# Computational notebook: an antibody Fv on a TetR-family helical surface

## The surface under the binder

The binder covers a mostly helical face of a TetR-family bacterial regulatory protein from Erwiniaceae, where greasy patches sit among many charged side chains. Every structure and every binding effect described here is computed; none has been measured in a laboratory.

Target sequence: MKIPDQPAATEKPKGRPRSFDRDKALLKALDLFWRKGFEPASVAELCAAMEINPPSLYSAFGNKAKLFLEAVNYYETKYWKATWLRLDETQDIGEAIEGFFSEAADILLSPSAPCGCMVVLAAINVSAESTDVVRAVSVLRQEGKDLFEKRLVRAVQEKQLPADTNTVALATVLNTLLEGMSIEAKDGATLQSLKLIGQHATRLLHPLTIRN

Starting binder, an antibody Fv with heavy chain (HC) and light chain (LC): VH: QVQLTESGPGLVAPSQSLSITCTVSGFFWIFSEDHWVRQPPGKGLEWLVVIDDDDTKYYNSALKSRLSISKDNSKSQVFLKMNSLQTDDTAMYYCARSVTYMYWGQGTTLTVSS VL: DIELTQSPATLSVTPGDSVSLSCRASQSVSFELHWYQQKSHESPRLLIKYTTVLQSGIPSRFSGSGSGTDFTLSINSVETEDFGMYFCQQGYSKPLTFGGGTKLEIK

In silico complex, binder last:
Amino acid sequence: MKIPDQPAATEKPKGRPRSFDRDKALLKALDLFWRKGFEPASVAELCAAMEINPPSLYSAFGNKAKLFLEAVNYYETKYWKATWLRLDETQDIGEAIEGFFSEAADILLSPSAPCGCMVVLAAINVSAESTDVVRAVSVLRQEGKDLFEKRLVRAVQEKQLPADTNTVALATVLNTLLEGMSIEAKDGATLQSLKLIGQHATRLLHPLTIRN
Amino acid sequence: QVQLTESGPGLVAPSQSLSITCTVSGFFWIFSEDHWVRQPPGKGLEWLVVIDDDDTKYYNSALKSRLSISKDNSKSQVFLKMNSLQTDDTAMYYCARSVTYMYWGQGTTLTVSS
Amino acid sequence: DIELTQSPATLSVTPGDSVSLSCRASQSVSFELHWYQQKSHESPRLLIKYTTVLQSGIPSRFSGSGSGTDFTLSINSVETEDFGMYFCQQGYSKPLTFGGGTKLEIK
């Protein structure tokens, strides 16, 4: 991802963007959004947390919605990209799913970050007027389901799952589990209890034949 | 859902450069790829270039010397530049976004004529 | 580059006929073969993803099959709204490539 490049200025209290200061400011915004949510975080609170003034926020990031979406992208890249790659790279579907949810437990309880998934928690109560955020979050959630679905279709094609597997439904179930783990993490779940979810998630892969 | 809108000049003289902007509705996801594809009148689709979420770029090898792609995440925009236009570059130009399969914009027509 | 060859180039049918459209890849694209419908003056519309998975909102008369290098789009009992162009696309290896298309037209 390429962030718009602005000419470097001398370091001043005016809050002009520099690679280092902008990155620090983004991380402060990410933390506030994660703890408070998108809607409750005011521009004034964001500026205070980021240690910049409102003109600097608008100049460097555009607006609150664009700042949030940039924070979401940073969060997904830093915390989740490698885990999604390993889901795709792991040959055995059982190991791929168990490994994914085991890593998810580690991410959701990371000691260097607030508990739970920033996207799940920060964007639950976005107002309808925040149309850019509503649309972007909806697409992100659907893309997570699509990544599970792609992996499951591959497993069917490789005959690791039955040919009649409902890959859309199963992907939705796995995504529901992932989103629910964020709430469990925020509510104080232990690492061991979250990893048990991953172990049980692999049982959903085996033949679940529903008879009429 | 995902919406893409192309904006371009419509008519350009031969030997000039094309610049087209794609506005993507509100986000870039990890693994997202933004593509440019064209379709000459009455012909099939020709893939031109892609930029992924890491800014890695892949080009149609026959056209690589004339193409560039860039993006501006703060504006949710993807840019195509194509140099040294000829009349056979006349086509519908689409942007498309994929994580796995493609979501398509409505396209913008480019006519290369004096 | 992976070349996709679609056949036939044109398929003329009467509504109610069942048809199959072929897409052949020059090398394996695994299961990452997608099918699109394009009507005049419109952008392509996804019908089937990952060889077999019907996109939401697409009628069940459409189905896909195949693997590796040989893929088929089937339409059971063609309806008048189905006439138009059909393209296959591989998502396996960059650069992404498209077939030349099959025109489905009324006899």
């Amino acid at each position: 991802m390429k962030i718009p490049d602005q000419p470097a200025a001398t370091e001043k209290p005016k809050g002009r963007p520099r690679s280092f200061d902008r990155d620090k400011a983004l991380l402060k915004a990410l933390d506030l959004f994660w703890r408070k949510g998108f809607e409750p975080a005011s521009v004034a609170e964001l500026c205070a947390a980021m240690e910049i003034n409102p003109p600097s926020l608008y100049s460097a990031f555009g607006n609150k919605a664009k700042l949030f979406l940039e924070a979401v992208n940073y969060y997904e890249t830093k915390y989740w990209k490698a885990t999604w790659l390993r889901l795709d790279e792991t040959q055995d579907i059982g190991e791929a799913i168990e490994g994914f949810f085991s890593e998810a437990a580690d991410i959701l309880l990371s000691p260097s970050a607030p508990c739970g998934c920033m996207v799940v928690l920060a964007a639950i109560n976005v107002s309808a007027e925040s149309t850019d955020v509503v649309r972007a979050v909806s697409v992100l959630r659907q893309e997570g389901k699509d990544l599970f679905e792609k992996r499951l279709v591959r497993a069917v094609q490789e005959k690791q799952l039955p040919a009649d597997t409902n890959t859309v439904a199963l992907a939705t179930v796995l995504n529901t589990l992932l989103e629910g783990m964020s709430i469990e993490a925020k509510d104080g779940a232990t690492l061991q209890s979250l990893k048990l979810i991953g172990q049980h998630a692999t049982r959903l892969l085996h033949p679940l034949t529903i008879r009429n | 859902q995902v919406q893409l809108t192309e904006s371009g000049p419509g008519l350009v003289a031969p030997s000039q450069s094309l610049s087209i902007t794609c506005t993507v509705s509100g986000f870039f996801w990890i693994f997202s790829e933004d593509h440019w594809v064209r379709q000459p009148p009455g012909k099939g689709l020709e893939w031109l270039v892609v930029i992924d979420d890491d800014d890695t770029k892949y080009y149609n090898s026959a056209l690589k010397s004339r193409l560039s792609i860039s993006k501006d995440n703060s504006k949710s925009q993807v840019f195509l530049k194509m140099n040294s236009l000829q009349t056979d570059d006349t086509a519908m130009y689409y942007c498309a976004r994929s994580v796995t399969y493609m979501y398509w914009g409505q396209g913008t027509t480019l006519t290369v004529s004096s | 580059d992976i070349e996709l060859t679609q056949s036939p180039a044109t398929l003329s049918v009467t509504p109610g006929d069942s048809v199959s459209l072929s897409c052949r890849a020059s090398q394996s694209v695994s299961f990452e073969l997608h099918w699109y419908q394009q009507k005049s003056h419109e952008s392509p519309r996804l019908l089937i993803k990952y060889t077999t998975v019907l996109q939401s909102g697409i009628p069940s008369r459409f189905s896909g099959s195949g693997s590796g290098t040989d893929f088929t789009l089937s339409i059971n009992s063609v309806e008048t709204e189905d006439f138009g162009m059909y393209f296959c696309q591989q998502g396996y290896s960059k650069p992404l490539t498209f077939g030349g298309g099959t025109k489905l037209e009324i006899k």

Numbering runs sequentially along each chain as shown. In the starting model, CDR-H1 supplies much of the HC contact: Phe27, Trp29, Ile30 and Phe31 lie along target helices containing Glu76, Lys81, Ala136, Glu143 and Leu147. HC Asp53 forms a salt bridge with target Lys81. On the LC side, Phe31, Glu32, Lys49 and Tyr50 gather around target Glu149, Lys150 and Val153. This is the first current lead.

## CDR-H1 and CDR-H2 on the central helices

The first design carries three replacements: HC Phe27Arg, HC Asp53Tyr and LC Tyr50Phe. It scores below the current lead, which stays. Arg27 exchanges packing on target Ala136 for contact with Leu69, including a hydrogen bond to its backbone. Tyr53 still reaches Lys81, now without a salt bridge, and Phe50 keeps its neighbors Lys150 and Val153. A charged side chain may suit the greasy Ala136 site less well than Phe, but the three effects cannot be separated.

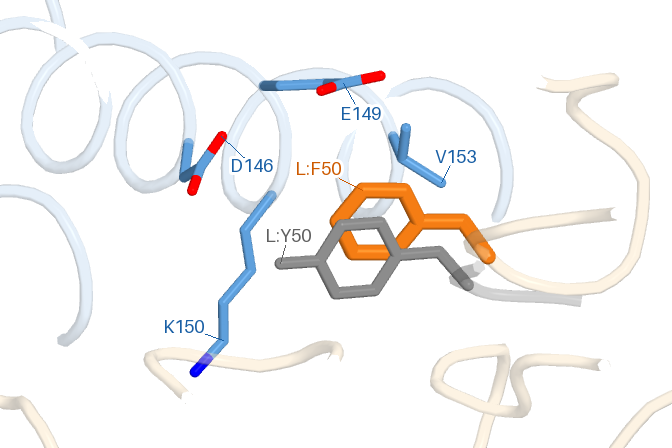
LC Tyr50Phe beside target Asp146, Glu149, Lys150 and Val153, with the old side chain gray, the new one orange and the target blue. These views use one predicted model apiece and draw its polar contacts as dashes; the text goes by what most predictions agree on, which may be fewer bonds.

Next come HC Gly26Thr and HC Phe31Arg, together predicted to be severely damaging; the lead is unchanged. Arg31 gains a salt bridge with target Glu143 but gives up Lys81 and Leu85. The pose shifts, and HC Trp29 loses Leu147. Arg31 and the bulky Trp29 perhaps compete for space near Glu143.

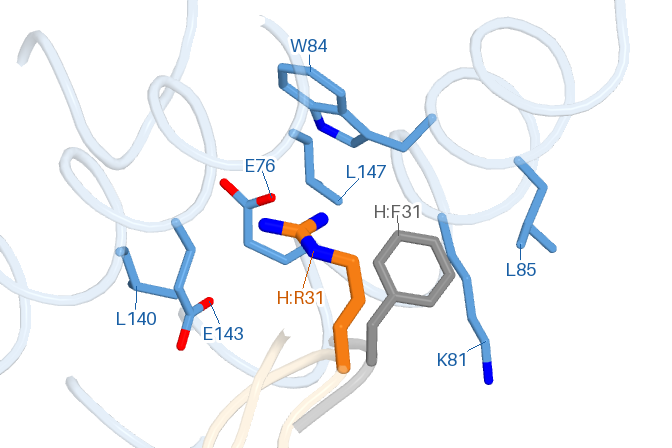
HC Phe31Arg near target Glu76, Lys81, Trp84, Leu85, Leu140, Glu143 and Leu147.

The following design combines HC Trp29Ser with HC Asp53Tyr. Predicted affinity is higher, and both replacements pass into the current lead. Trp29 had lain across target Glu76, Leu140, Glu143 and Leu147; Ser29 instead hydrogen-bonds to Glu143. Tyr53 drops the Lys81 salt bridge and settles on Asn73, while HC Ile30 and the backbone of HC Phe28 also reach Asn73 in a shifted pose. The smaller Ser29 may let the loop settle more closely, though Tyr53 could share the credit.

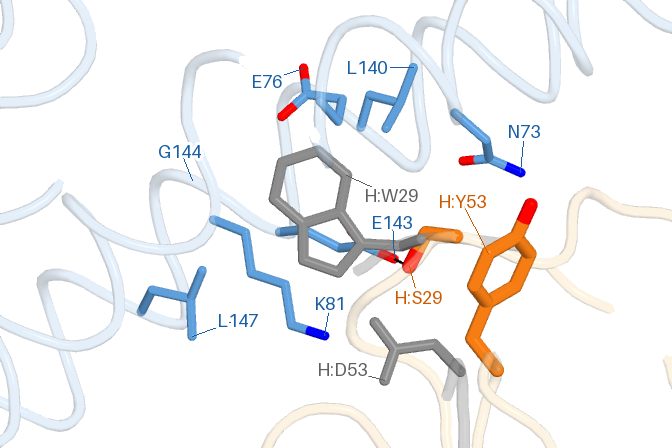
HC Trp29Ser and HC Asp53Tyr near target Asn73, Glu76, Lys81, Leu140, Glu143, Gly144 and Leu147.

## The light-chain edge and the H1 loop

Three replacements enter together: HC Asp54Glu, LC Phe31Glu and LC Glu32Gln. Binding is predicted to be strongly impaired, so the lead holds. In that lead, HC Asp54 pairs with target Lys81; here Glu54 finds no lasting partner. LC Phe31 had covered Lys150, Val153, Arg154 and Gln157, all of which Glu31 abandons. Gln32, being neutral, cannot keep the salt bridge with Lys150. Losing aromatic surface and charge pairing together plausibly explains the drop, without showing which loss matters most.

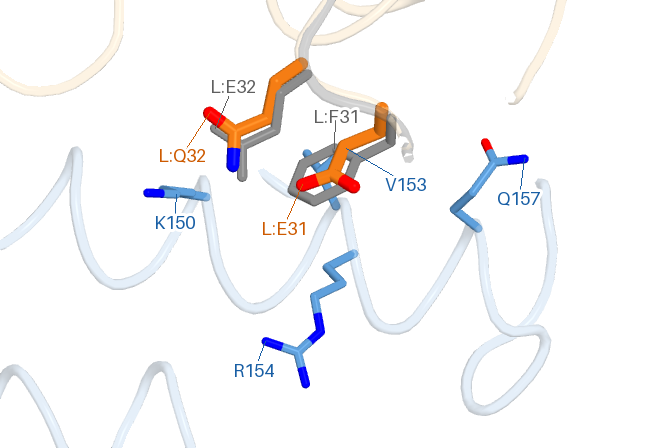
LC Phe31Glu and LC Glu32Gln near target Lys150, Val153, Arg154 and Gln157.

HC Ser32His and LC Thr51Tyr are tried as a pair. The design scores far below the current lead, which remains in place. Neither original residue does much: Ser32 grazes target Glu143 and Thr51 grazes Gln157. His32 loses its slight contact, and Tyr51 adds nothing firm. The larger change is a shifted pose in which HC Phe27 leaves Leu69, Val72 and Asn73 for Val139. Added bulk might disturb the loop, but the local contacts alone do not account for so large a fall.

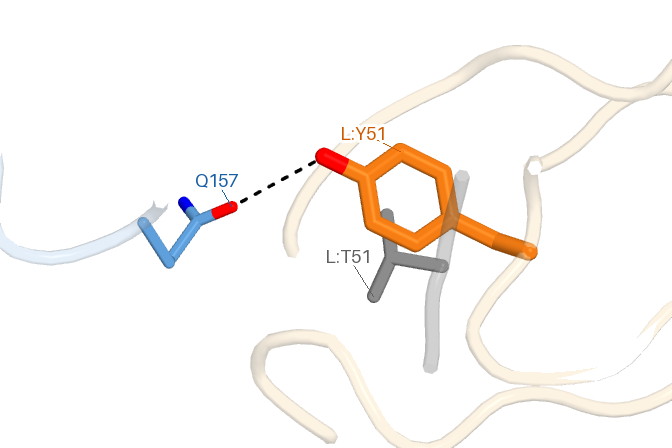
LC Thr51Tyr beside target Gln157.

The next set is HC Ile30Gln, LC Glu32Gln and LC Tyr50Ser. Predicted affinity falls, and nothing is carried forward. Gln30 hydrogen-bonds to target Thr77 but no longer packs on Asn73 or Glu76. LC Gln32 trades its Lys150 salt bridge for hydrogen bonds to Glu149 and Thr167, while Ser50 gives up Lys150 and Val153. The new polar contacts seem not to repay the lost packing and charge pairing, although the shifted pose also moves HC Phe27 off several residues.

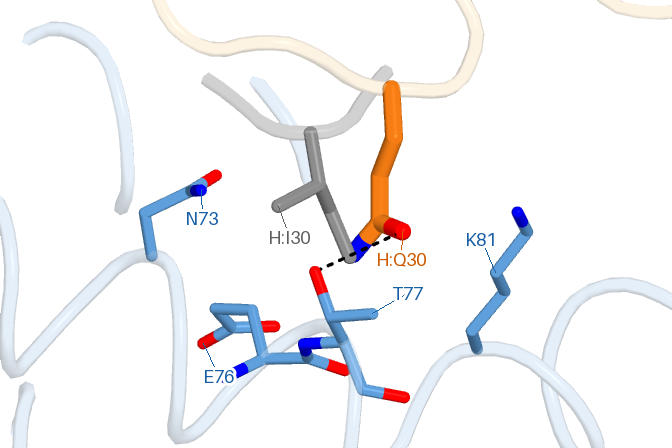
HC Ile30Gln near target Asn73, Glu76, Thr77 and Lys81.

HC Phe31Arg returns, now beside Ser29, with LC Lys94Tyr. This design scores above the lead and replaces it. Arg31 forms salt bridges with target Glu76 and Glu143 and stays against Leu147, giving up Trp84. Its positive charge suits this acidic pair, a likely source of the gain. LC residue 94 has no lasting target contact before or after, so its share is unclear.

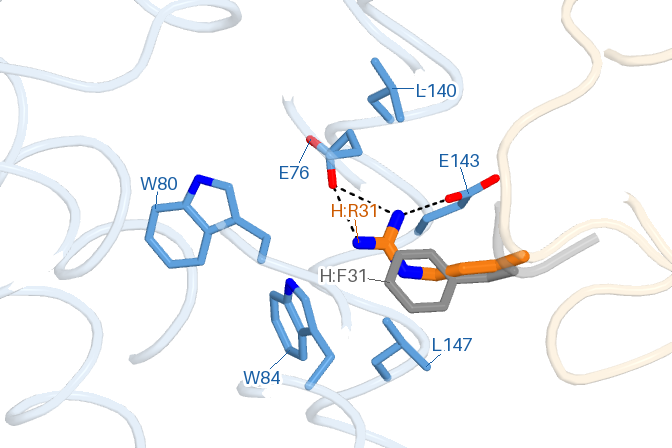
HC Phe31Arg near target Glu76, Trp80, Trp84, Leu140, Glu143 and Leu147.

## The Phe27 site and CDR-H2

HC Phe27Val is paired with LC Gly91Tyr, and the result is predicted to be damaging; the current lead survives. Phe27 spans target Leu69, Asn73, Ala136 and Leu140, whereas Val27 keeps only Leu69. The smaller side chain probably covers too little of this site. LC Tyr91 makes no steady contact, so its effect remains open.

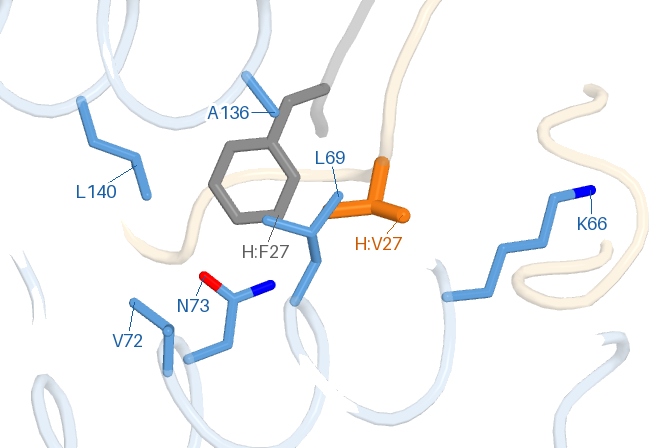
HC Phe27Val near target Lys66, Leu69, Val72, Asn73, Ala136 and Leu140.

With HC Tyr53Phe and HC Tyr59His, predicted affinity is essentially unchanged. The pair is tolerated but not adopted. Phe53 rests on target Asn73 just as Tyr53 does, suggesting that the aromatic ring matters more here than the hydroxyl. Residue 59 lacks a steady contact in either form.

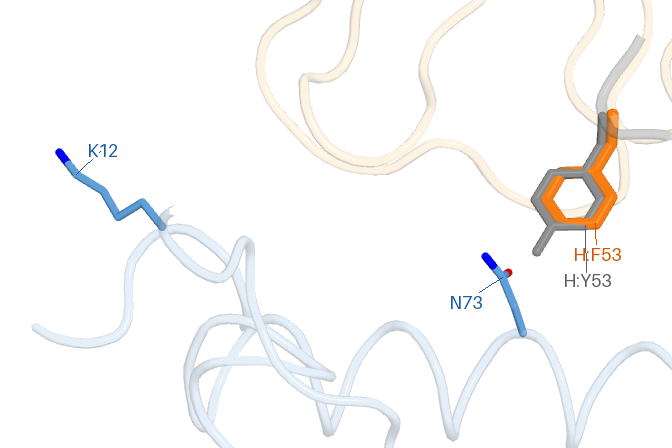
HC Tyr53Phe near target Lys12 and Asn73.

## The H1 shoulder, the Lys81 contact and Tyr50

HC Gly26Thr, HC Asp54Glu and LC Tyr94Phe form the next design. The trio is predicted to improve binding and becomes the current lead. Gly26 only brushes target Arg135; Thr26 packs on both Arg135 and Val139. Glu54 preserves the acidic salt bridge with Lys81, and LC Phe94, like Tyr94, has no steady contact. The extra surface of Thr26 is a reasonable explanation, but no variant isolates it.

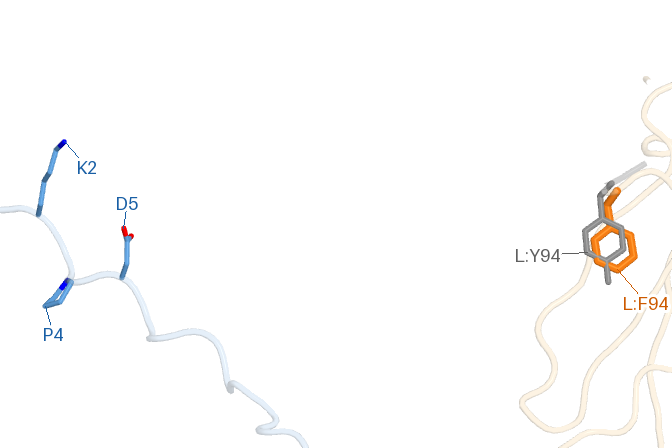
LC Tyr94Phe near target Lys2, Pro4 and Asp5.

HC Phe28Tyr and LC Tyr50Ser follow, and the design scores below the lead, which stays. Tyr28 retains the backbone hydrogen bond to target Asn73. LC Ser50 loses packing on Glu149, Lys150 and Val153, gaining a backbone hydrogen bond to Gln157. Ser is probably too small to replace the aromatic contact, though HC Ser25 and Thr26 also lose Arg135.

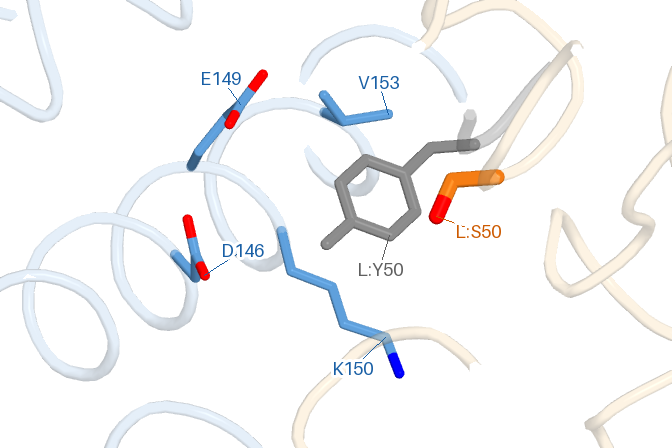
LC Tyr50Ser near target Asp146, Glu149, Lys150 and Val153.

Now HC Phe27Leu is joined by HC Tyr101Gln. Predicted affinity is much lower, and the lead is kept. Leu27 holds target Leu69 but loses Asn73, Ala136 and Leu140. Gln101 gives up a slight contact with Asp146. Although Leu is greasy, it evidently does not reproduce the reach of Phe in this model; the Tyr101 change may contribute too.

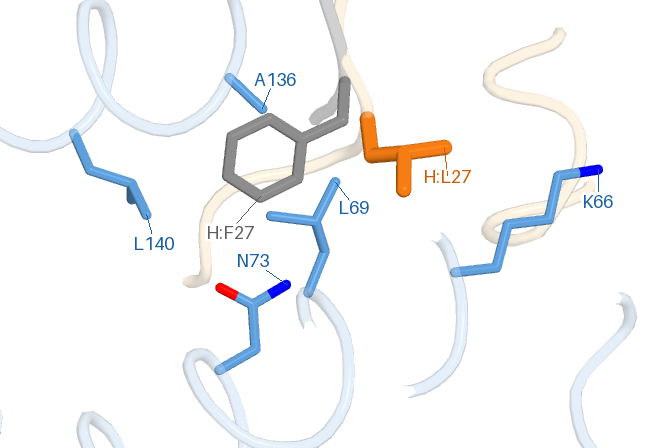
HC Phe27Leu near target Lys66, Leu69, Asn73, Ala136 and Leu140.

## CDR-H3 and its neighbors

HC Val99Leu and LC Tyr50Arg come next, and are together predicted to impair binding; the lead does not change. Leu99 makes weaker contact with target Glu143 than Val99. LC Arg50 still touches Lys150 but leaves Glu149 and Val153, and LC Phe31 loses Lys150 and Val153 as well. Placing positive Arg beside positive Lys150 is a plausible penalty.

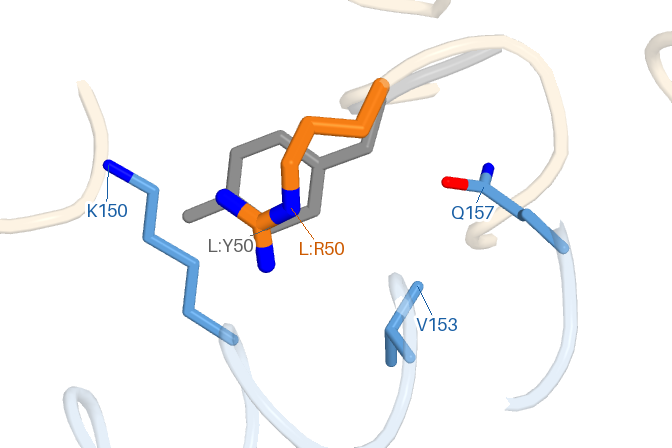
LC Tyr50Arg near target Lys150, Val153 and Gln157, with the old binder laid onto the new pose.

HC Ser32Thr and HC Tyr101Phe make up another design, one that scores far below the current lead and is set aside. Thr32 grazes target Glu143 much as Ser32 does, while Phe101 loses a faint contact with Asp146. HC Ser25 and Thr26 also let go of Arg135. These modest differences do not fully explain the size of the drop.

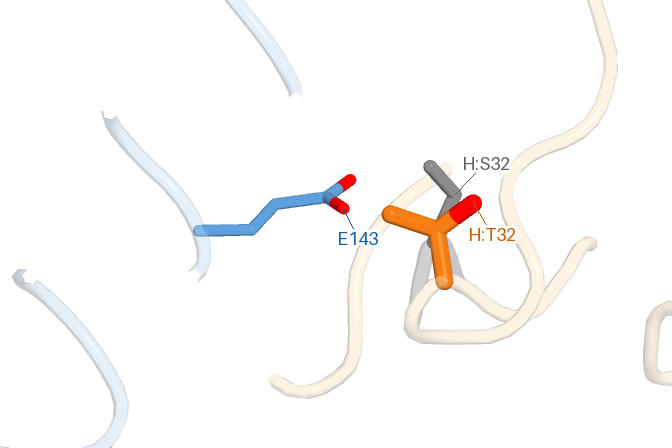
HC Ser32Thr beside target Glu143.

The last lead is therefore the design with HC Thr26, Ser29, Arg31, Tyr53 and Glu54 and LC Phe94. It is the best overall, with predicted affinity far above the starting design.

Final binder: VH: QVQLTESGPGLVAPSQSLSITCTVSTFFSIRSEDHWVRQPPGKGLEWLVVIDYEDTKYYNSALKSRLSISKDNSKSQVFLKMNSLQTDDTAMYYCARSVTYMYWGQGTTLTVSS VL: DIELTQSPATLSVTPGDSVSLSCRASQSVSFELHWYQQKSHESPRLLIKYTTVLQSGIPSRFSGSGSGTDFTLSINSVETEDFGMYFCQQGYSFPLTFGGGTKLEIK

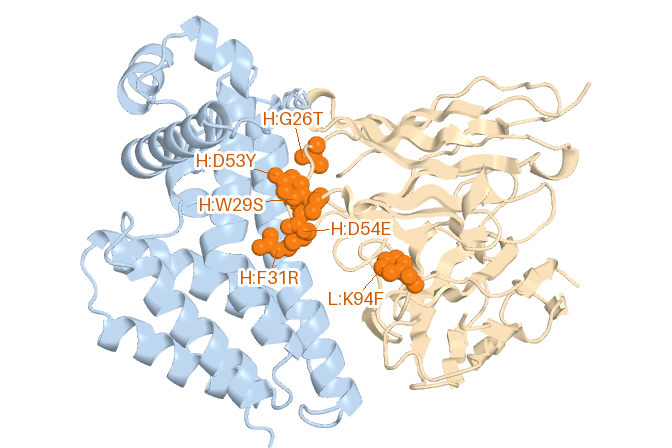
The whole final complex, with the target pale blue, the binder pale orange and side chains that differ from the start shown as orange spheres.

## What this target wants from a binder

The predictions favor a large aromatic at HC 27, over target Leu69, Asn73, Ala136 and Leu140: designs with Arg, Val or Leu there all score lower, each alongside other changes. Next to it, they favor small, polar Ser29 with Arg31 facing target Glu76 and Glu143. Arg31 appears in a poor design with Trp29 and a better one with Ser29, so its value seems to depend on its surroundings.

At HC 53, Tyr or Phe serves equally well on Asn73. An acid at HC 54 suits Lys81; Glu appears in both a losing and a winning design, so its own effect is uncertain. Thr26 has a similarly mixed record.

On the LC, the predictions favor aromatic Phe31 and Tyr50 around Lys150 and Val153, and acidic Glu32 to pair with Lys150. Designs that make these positions small, neutral or oppositely charged score lower, but always in combination. Even Tyr50Phe has only been seen in a losing group.

It also seems wise to avoid altering HC Ser32 and Tyr101. Their contacts look slight, yet every design that changes either falls far below its lead, for reasons the models leave partly open.